The starting design was an 88-residue helical minibinder set against an OST-HTH/LOTUS domain protein from the Rhizobium/Agrobacterium group.

Target sequence: MPQKSKIDKALISMLSKAVTATADEDGWVNLGAVGSHVAKQSPEFDSRNYGFARLSDLVEATGKFDIDRSGRTQKGVLIHLKTVPTTTKK

Starting design: NNYASPEDREKAFKIIDKLIAIQRSAEKRYDALIKKAQKEGKSAEEVNDISEAAFAFRQDIMRPILAVLDKYGLSEEDREAVYKEFAQ

Backbone model:
């Protein structure tokens, strides 16, 4: 029976490794590069098993990443691993 | 649970090889679409939509590959070989 998987340490670790392996010197990386790395490292990974059709929505739901959708750098949608303590963030 | 006969193993790999070829062709097409969108100055969200579609397509192709691996009861060695080939 398929059921949605919970966001857990293993998922966050996999995503964090993908971001750090592909990020530029400033720690930002476009979503496409993260997705490609994940697909190569864990070919059986499927974001829909966690209830998310889009990888960006899953990444956001973890609460461990900053996502820049502004296009201010012209690198597209960008992802950075959060480095601040998890306090009341809004 | 079923042991894969040599015949069943061959049938399974014929299906899997076709699915991998479809993914490789799609990957080239999505890469070209992303590069074109970036060259044309498309928005960050427009470029991301193509990347998300590429990622979704890859996931769609992997599902029947996994189903074939399970249906024919292929070995762990064969499963790892398929994963390695798919991930290229």
């Amino acid at each position: 029976m398929p059921q949605k998987s919970k966001i857990d340490k293993a998922l966050i670790s996999m995503l964090s490794k993908a971001v750090t392996a592909t990020a530029d010197e400033d720690g930002w990386v476009n979503l496409g590069a993260v997705g490609s790395h994940v697909a190569k490292q864990s070919p059986e990974f499927d974001s829909r098993n966690y209830g998310f059709a889009r990888l960006s929505d899953l990444v956001e739901a973890t609460g461990k990443f900053d996502i820049d959708r502004s296009g201010r750098t012209q690198k597209g949608v960008l992802i950075h691993l959060k480095t601040v303590p998890t306090t009341t963030k809004k | 649970n079923n042991y894969a006969s040599p015949e069943d193993r061959e049938k399974a790999f014929k299906i899997i090889d076709k699915l991998i070829a479809i993914q490789r062709s799609a990957e080239k097409r999505y890469d070209a679409l992303i590069k074109k969108a970036q060259k044309e100055g498309k928005s960050a969200e427009e470029v991301n939509d193509i990347s998300e579609a590429a990622f979704a397509f890859r996931q769609d192709i992997m599902r029947p590959i996994l189903a074939v691996l399970d249906k024919y009861g292929l070995s762990e060695e064969d499963r790892e070989a398929v994963y390695k080939e798919f991930a290229q």

The binder's second helix supplied most of the interface. Its Glu45, Asp49 and Asp60 formed salt bridges with target Arg69, Arg54 and Arg48, respectively. Between them, binder Glu52 lay against target Arg54, Leu55 and Ser56, and binder Phe55 against target Gly35, Phe45 and Leu55. From the third helix, Tyr83 and Ala87 reached target Pro43 and Lys40.

All structures and binding effects here are computed and would need experiments to confirm them. Each candidate was compared with the reference, the best design up to that point, and its edits were kept only if it replaced that reference.

## Candidate 1: M62R

The binder with M62R was a weaker predicted hit than the reference. Binder Met62 had rested on target Pro43. Arginine kept that contact, reached target Ala39 and hydrogen-bonded to the backbone of Pro43 and Phe45. Those additions may not have repaid the cost of drawing a charged group out of water.

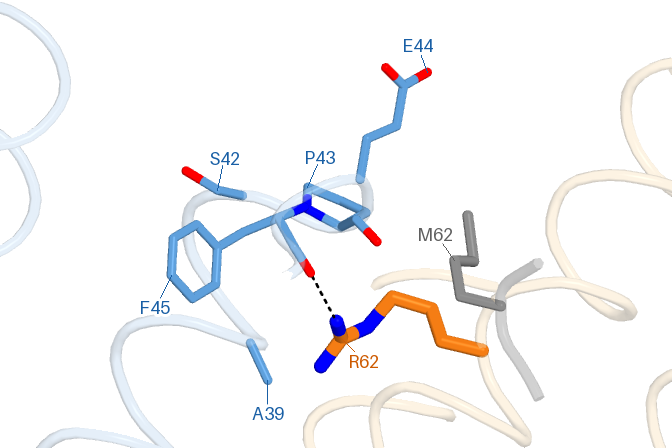
Close-up of M62R near target Ala39, Pro43 and Phe45, with the old side chain gray, the new one orange and target residues blue. The close-ups each come from a single predicted structure, whose polar contacts are dashed; some don't hold up in repeat predictions, and the text doesn't count them.

## Candidate 2: Q59S

Q59S was computed to be neutral for binding. Binder Gln59 had touched target Asp46 and hydrogen-bonded to the backbone of Ser47. The shorter serine kept only the Asp46 contact, while binder Phe55 shifted from target Phe45 toward Leu31 and Gly32. The lost bond appeared dispensable.

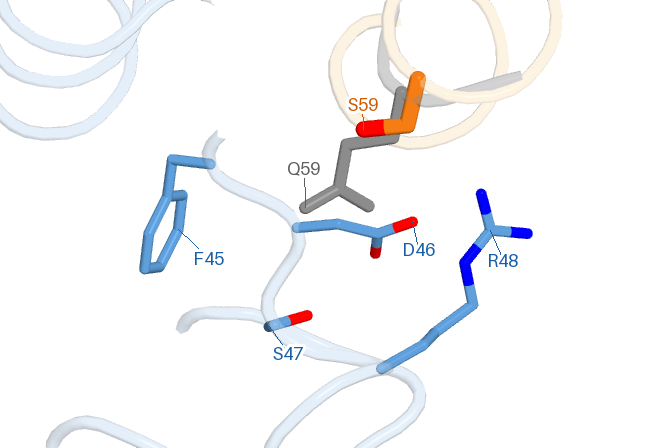
Close-up of Q59S with target Phe45, Asp46, Ser47 and Arg48.

## Candidate 3: Q59H

The Q59H variant's predicted engagement with the target likely remained steady. Histidine stayed against target Asp46, leaned on Phe45 and traded the backbone bond at Ser47 for one at Phe45. Binder position 59 seemed to accept polar side chains of quite different shapes.

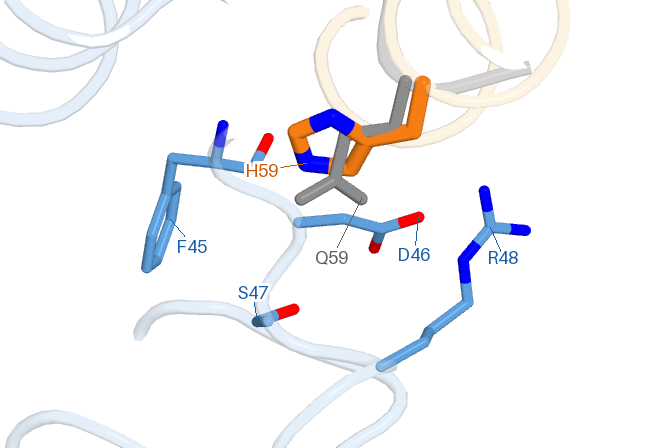
Close-up of Q59H with target Phe45, Asp46, Ser47 and Arg48.

## Candidate 4: A44L

Had A44L been adopted, the model predicted, the target would have been held more weakly. Binder Ala44 had sat against target Gly76. Leucine also reached Gln74 and Lys75, but binder Glu45 lost its salt bridge to target Arg69. Extra bulk against this loop plausibly disturbed the neighboring ion pair.

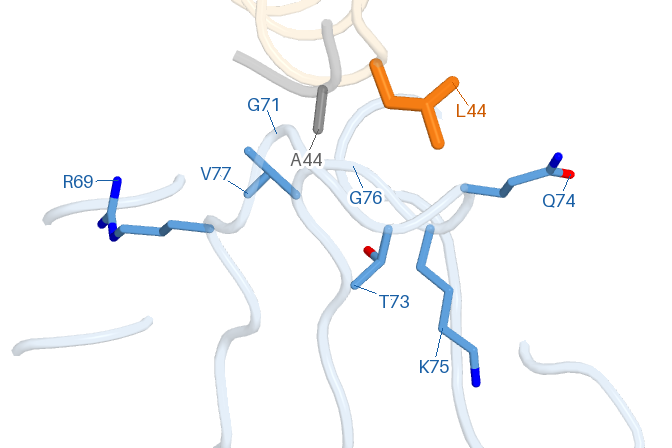
Close-up of A44L with target Arg69, Gln74, Lys75 and Gly76.

## Candidate 5: E52W

Against the reference, the computed outcome of E52W was strongly negative for binding. Binder Glu52 had touched target Leu31, paired with Arg54, and hydrogen-bonded to Ser56 and the backbone of Leu55 and Ser56. With tryptophan, the binder could not be placed reliably. A carboxylate suits backbone amides and a hydroxyl beside an arginine, and a bulky neutral ring probably could not stand in for it.

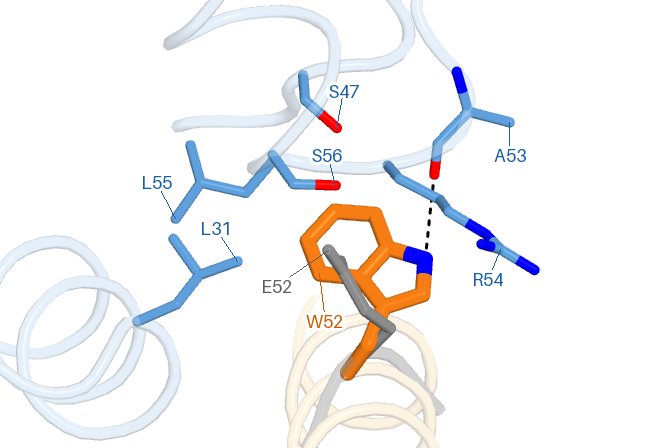
Close-up of E52W with target Leu31, Arg54, Leu55 and Ser56.

## Candidate 6: R63Y

The binder with R63Y was a predicted hit comparable to the reference. Binder Arg63 had formed a salt bridge with target Asp46, but near the like charge of target Arg48. Tyrosine touched and hydrogen-bonded to Asp46, and binder Tyr83 gained a hydrogen bond to target Glu44. Losing an attraction and a repulsion together may have evened out.

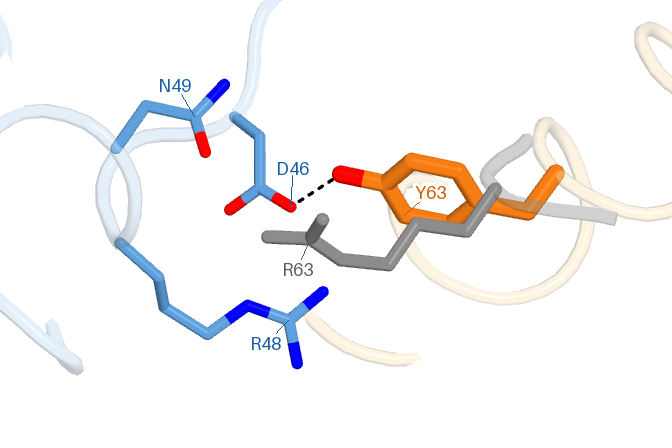
Close-up of R63Y with target Asp46, Arg48 and Asn49.

## Candidate 7: N48Q

N48Q was predicted to be unfavorable for binding. Binder Asn48 had rested on target Val77. The longer glutamine added contact with target Leu31 and hydrogen bonds to Ser56 and Arg69, while binder Glu45 lost its salt bridge to that arginine. The new bonds may have displaced a more valuable interaction.

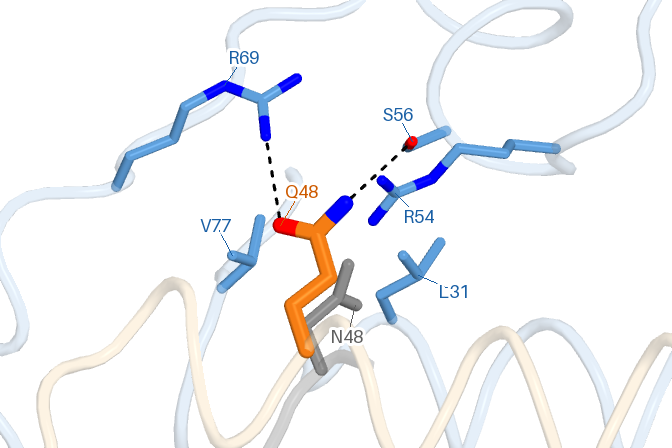
Close-up of N48Q with target Leu31, Ser56, Arg69 and Val77.

## Candidate 8: Y83K

The Y83K variant's modelled engagement with the target likely intensified. Binder Tyr83 had leaned on target Pro43. Lysine preserved that contact, lay along target Glu44 and formed a salt bridge with it. A flexible chain with a polar tip seemed better suited to a proline beside an acid. This candidate became the reference.

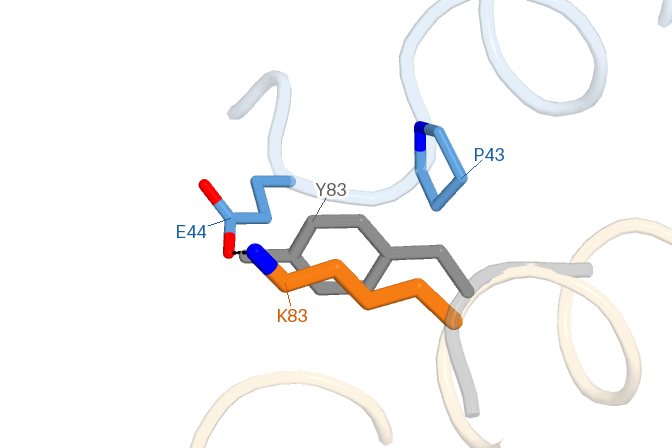
Close-up of Y83K with target Pro43 and Glu44.

## Candidate 9: N48W

With N48W adopted, the target was expected to be held more weakly. Where binder Asn48 had met only target Val77, tryptophan also spread over Leu31, Gly32 and Ser56, but binder Val47 came away from target Gly76. Like glutamine, it gained contacts at a neighbor's expense, suggesting little spare room here.

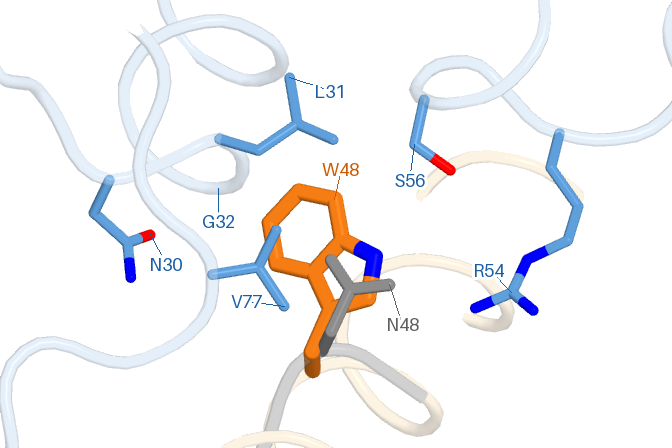
Close-up of N48W with target Leu31, Gly32, Ser56 and Val77.

## Candidate 10: Q59S

Computed against the reference now carrying Lys83, Q59S came out flat for binding. Serine gave up glutamine's hydrogen bonding to target Ser47, bonded to the backbone of Phe45 and stayed against Asp46. The exchange was apparently an even one.

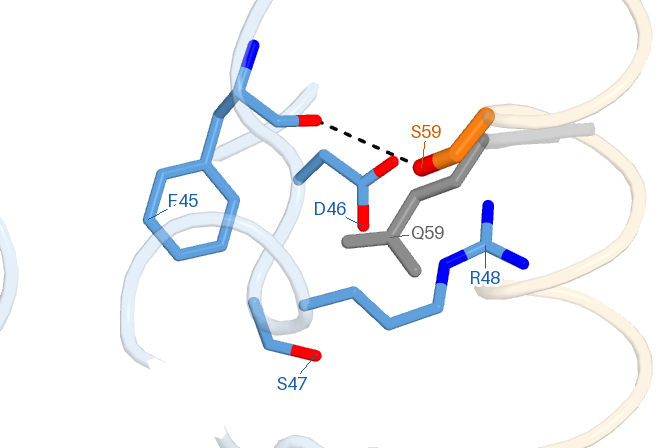
Close-up of Q59S with target Phe45, Asp46, Ser47 and Arg48.

## Candidate 11: S51F

The binder with S51F was a stronger predicted hit than the reference. Binder Ser51 had only grazed target Gly32. Phenylalanine covered target Leu31, Gly32, Gly35 and Leu55, although binder Glu52 lost touch with Leu31. Glycines leave a helix surface open, and the ring probably filled a shallow hollow bordered by the leucines. This candidate became the reference, carrying Y83K and S51F.

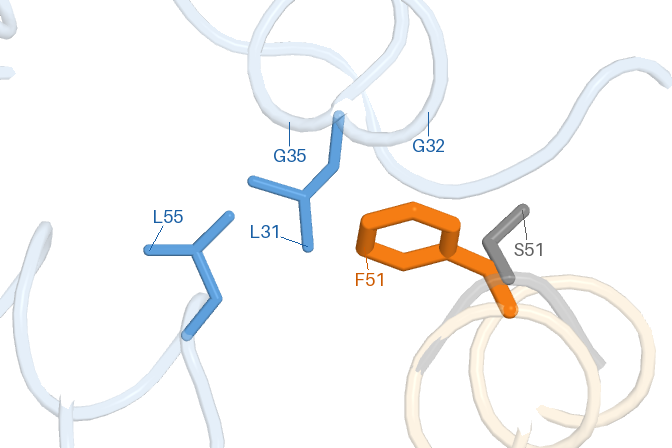
Close-up of S51F with target Leu31, Gly32, Gly35 and Leu55.

## Candidate 12: Q38E, F55L and K83N

Together, Q38E, F55L and K83N were predicted to be neutral for binding. Binder position 38 remained at the fringe, near target Gln74. Leucine at binder position 55 kept target Leu55 but lost Gly35 and Phe45, and binder Phe51 slipped off target Leu55. Binder Asn83 still met target Pro43 and Glu44, with a hydrogen bond replacing the salt bridge. The contacts did not explain why these losses cost so little, and the edits' effects could not be separated.

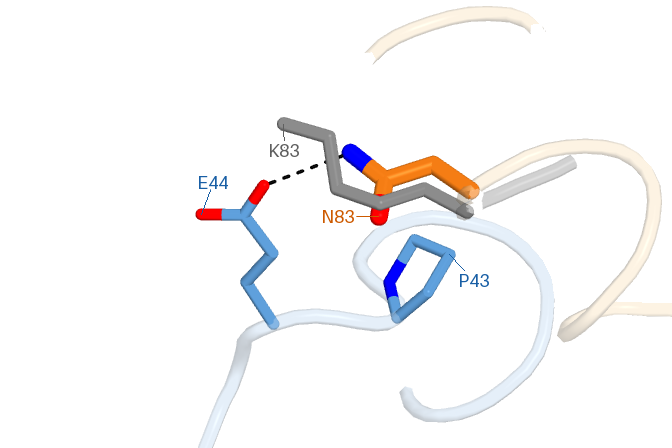
Close-up of K83N with target Pro43 and Glu44.

## Candidate 13: F13Y, A53E and Q59S

With F13Y, A53E and Q59S, predicted engagement with the target likely intensified. Binder positions 13 and 53 had no lasting target contact before or after. Ser59 again swapped the backbone bond at target Ser47 for one at Phe45, and binder Arg58 gained hydrogen bonds to the backbone of target Pro43 and Phe45. Those bonds may have helped, but Q59S alone had been neutral on earlier references, and no single edit could be credited. All three were carried into the new reference.

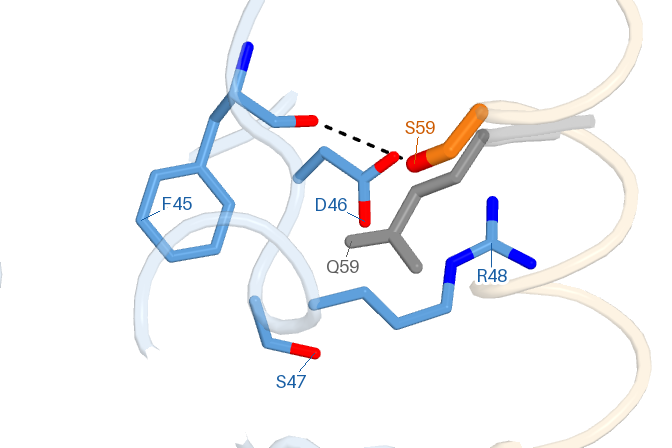
Close-up of Q59S with target Phe45, Asp46, Ser47 and Arg48.

## Candidate 14: L66E

Had L66E been adopted, the target would have been held about as tightly, by prediction. Binder Leu66 had rested against target Glu44, which glutamate only brushed. The leucine contact was probably minor, and the two acids may have had room to avoid each other.

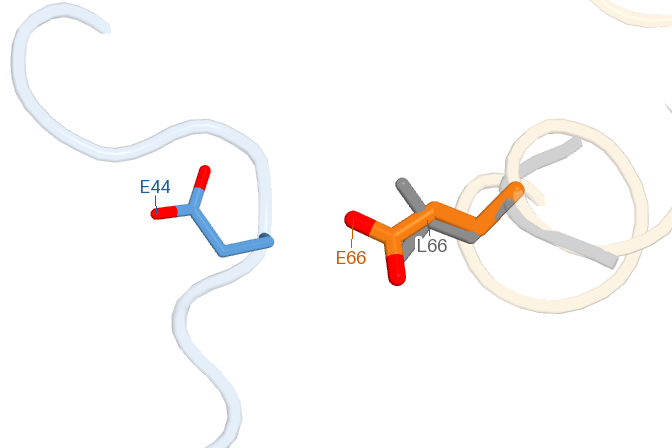
Close-up of L66E with target Glu44.

## Candidate 15: R58N, M62R and A87R

The computed outcome of R58N, M62R and A87R together was strongly negative for binding. Binder Asn58 lost arginine's hold on target Ala39 and the backbone of Pro43 and Phe45. Binder Arg62 touched Ala39 and Pro43 without restoring those bonds, and binder Arg87 only skimmed target Lys40, where alanine had met both Lys40 and Pro43.

Binder Ser59 also lost its backbone bond and Lys83 its salt bridge, while binder Asp60 approached the like charge of target Asp46. The grip on this loop seemed broadly disrupted, though only M62R had been tested alone.

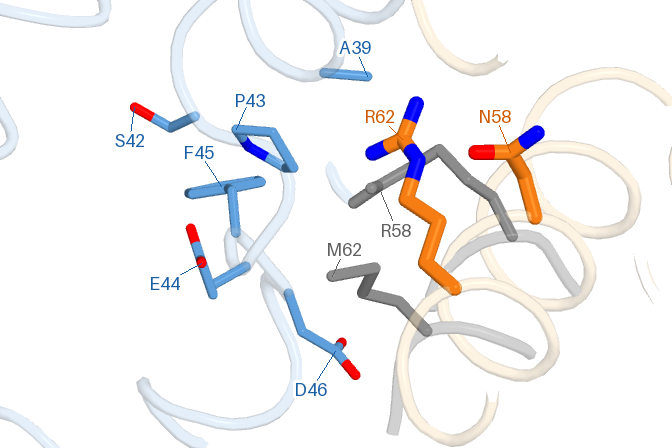
Close-up of M62R and R58N with target Ala39, Pro43, Phe45 and Asp46.

## Candidate 16: A67S

The binder with A67S was a comparable hit to the reference in the prediction. Neither alanine nor serine at this binder position kept contact with the target, so the added hydroxyl presumably had nothing there to act on.

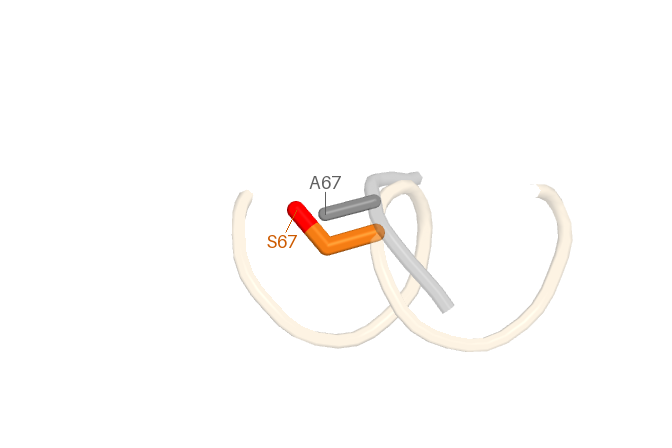
Close-up of A67S, with no target residue near enough to be drawn.

## Candidate 17: K71F

K71F was computed to be neutral for binding. Binder position 71 stayed clear of the target with either side chain, which probably explained why exchanging a charge for an aromatic ring mattered so little.

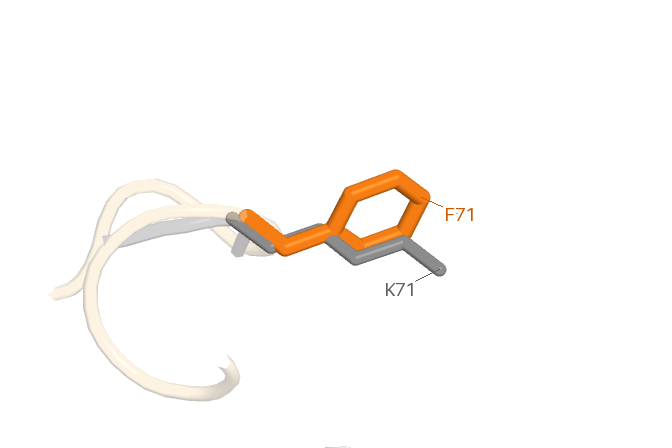
Close-up of K71F, with no target residue near enough to be drawn.

## The final design

The best design overall was candidate 13, carrying F13Y, S51F, A53E, Q59S and Y83K. Its predicted binding was far better than that of the start, and its interface was modelled with confidence.

Final design: NNYASPEDREKAYKIIDKLIAIQRSAEKRYDALIKKAQKEGKSAEEVNDIFEEAFAFRSDIMRPILAVLDKYGLSEEDREAVKKEFAQ

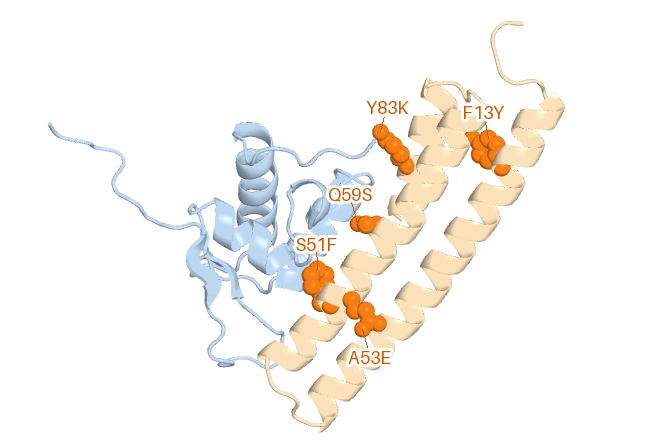
The whole final complex, with the target pale blue, the binder pale orange and side chains that differ from the start as orange spheres.

## What this target wants

The predictions favored a binder with glutamate at position 52, bonded to target Ser56 and the adjoining backbone, and phenylalanine at 51, over target Leu31, Gly32 and Leu55. Binder Glu45, Asp49 and Asp60 faced the target's arginines throughout the best designs, and two edits that broke the Glu45 bridge fared worse.

Along the target loop from Pro43 to Asp46, the favored arrangement had binder Arg58 bonding to the backbone, Met62 against Pro43 and Lys83 beside Glu44. Asparagine at 83 and leucine at 55 were tolerated within one combination. Binder positions 59, 63 and 66 accepted the alternatives tried, while 67 and 71 lay outside the interface.

The predictions argued against tryptophan at binder position 52, larger side chains at 44 and 48, and arginine at 62, especially alongside R58N and A87R. Added bulk was favored where it appeared to fill open space, and disfavored where it cost a neighbor its contact with the target's Arg69 or Gly76.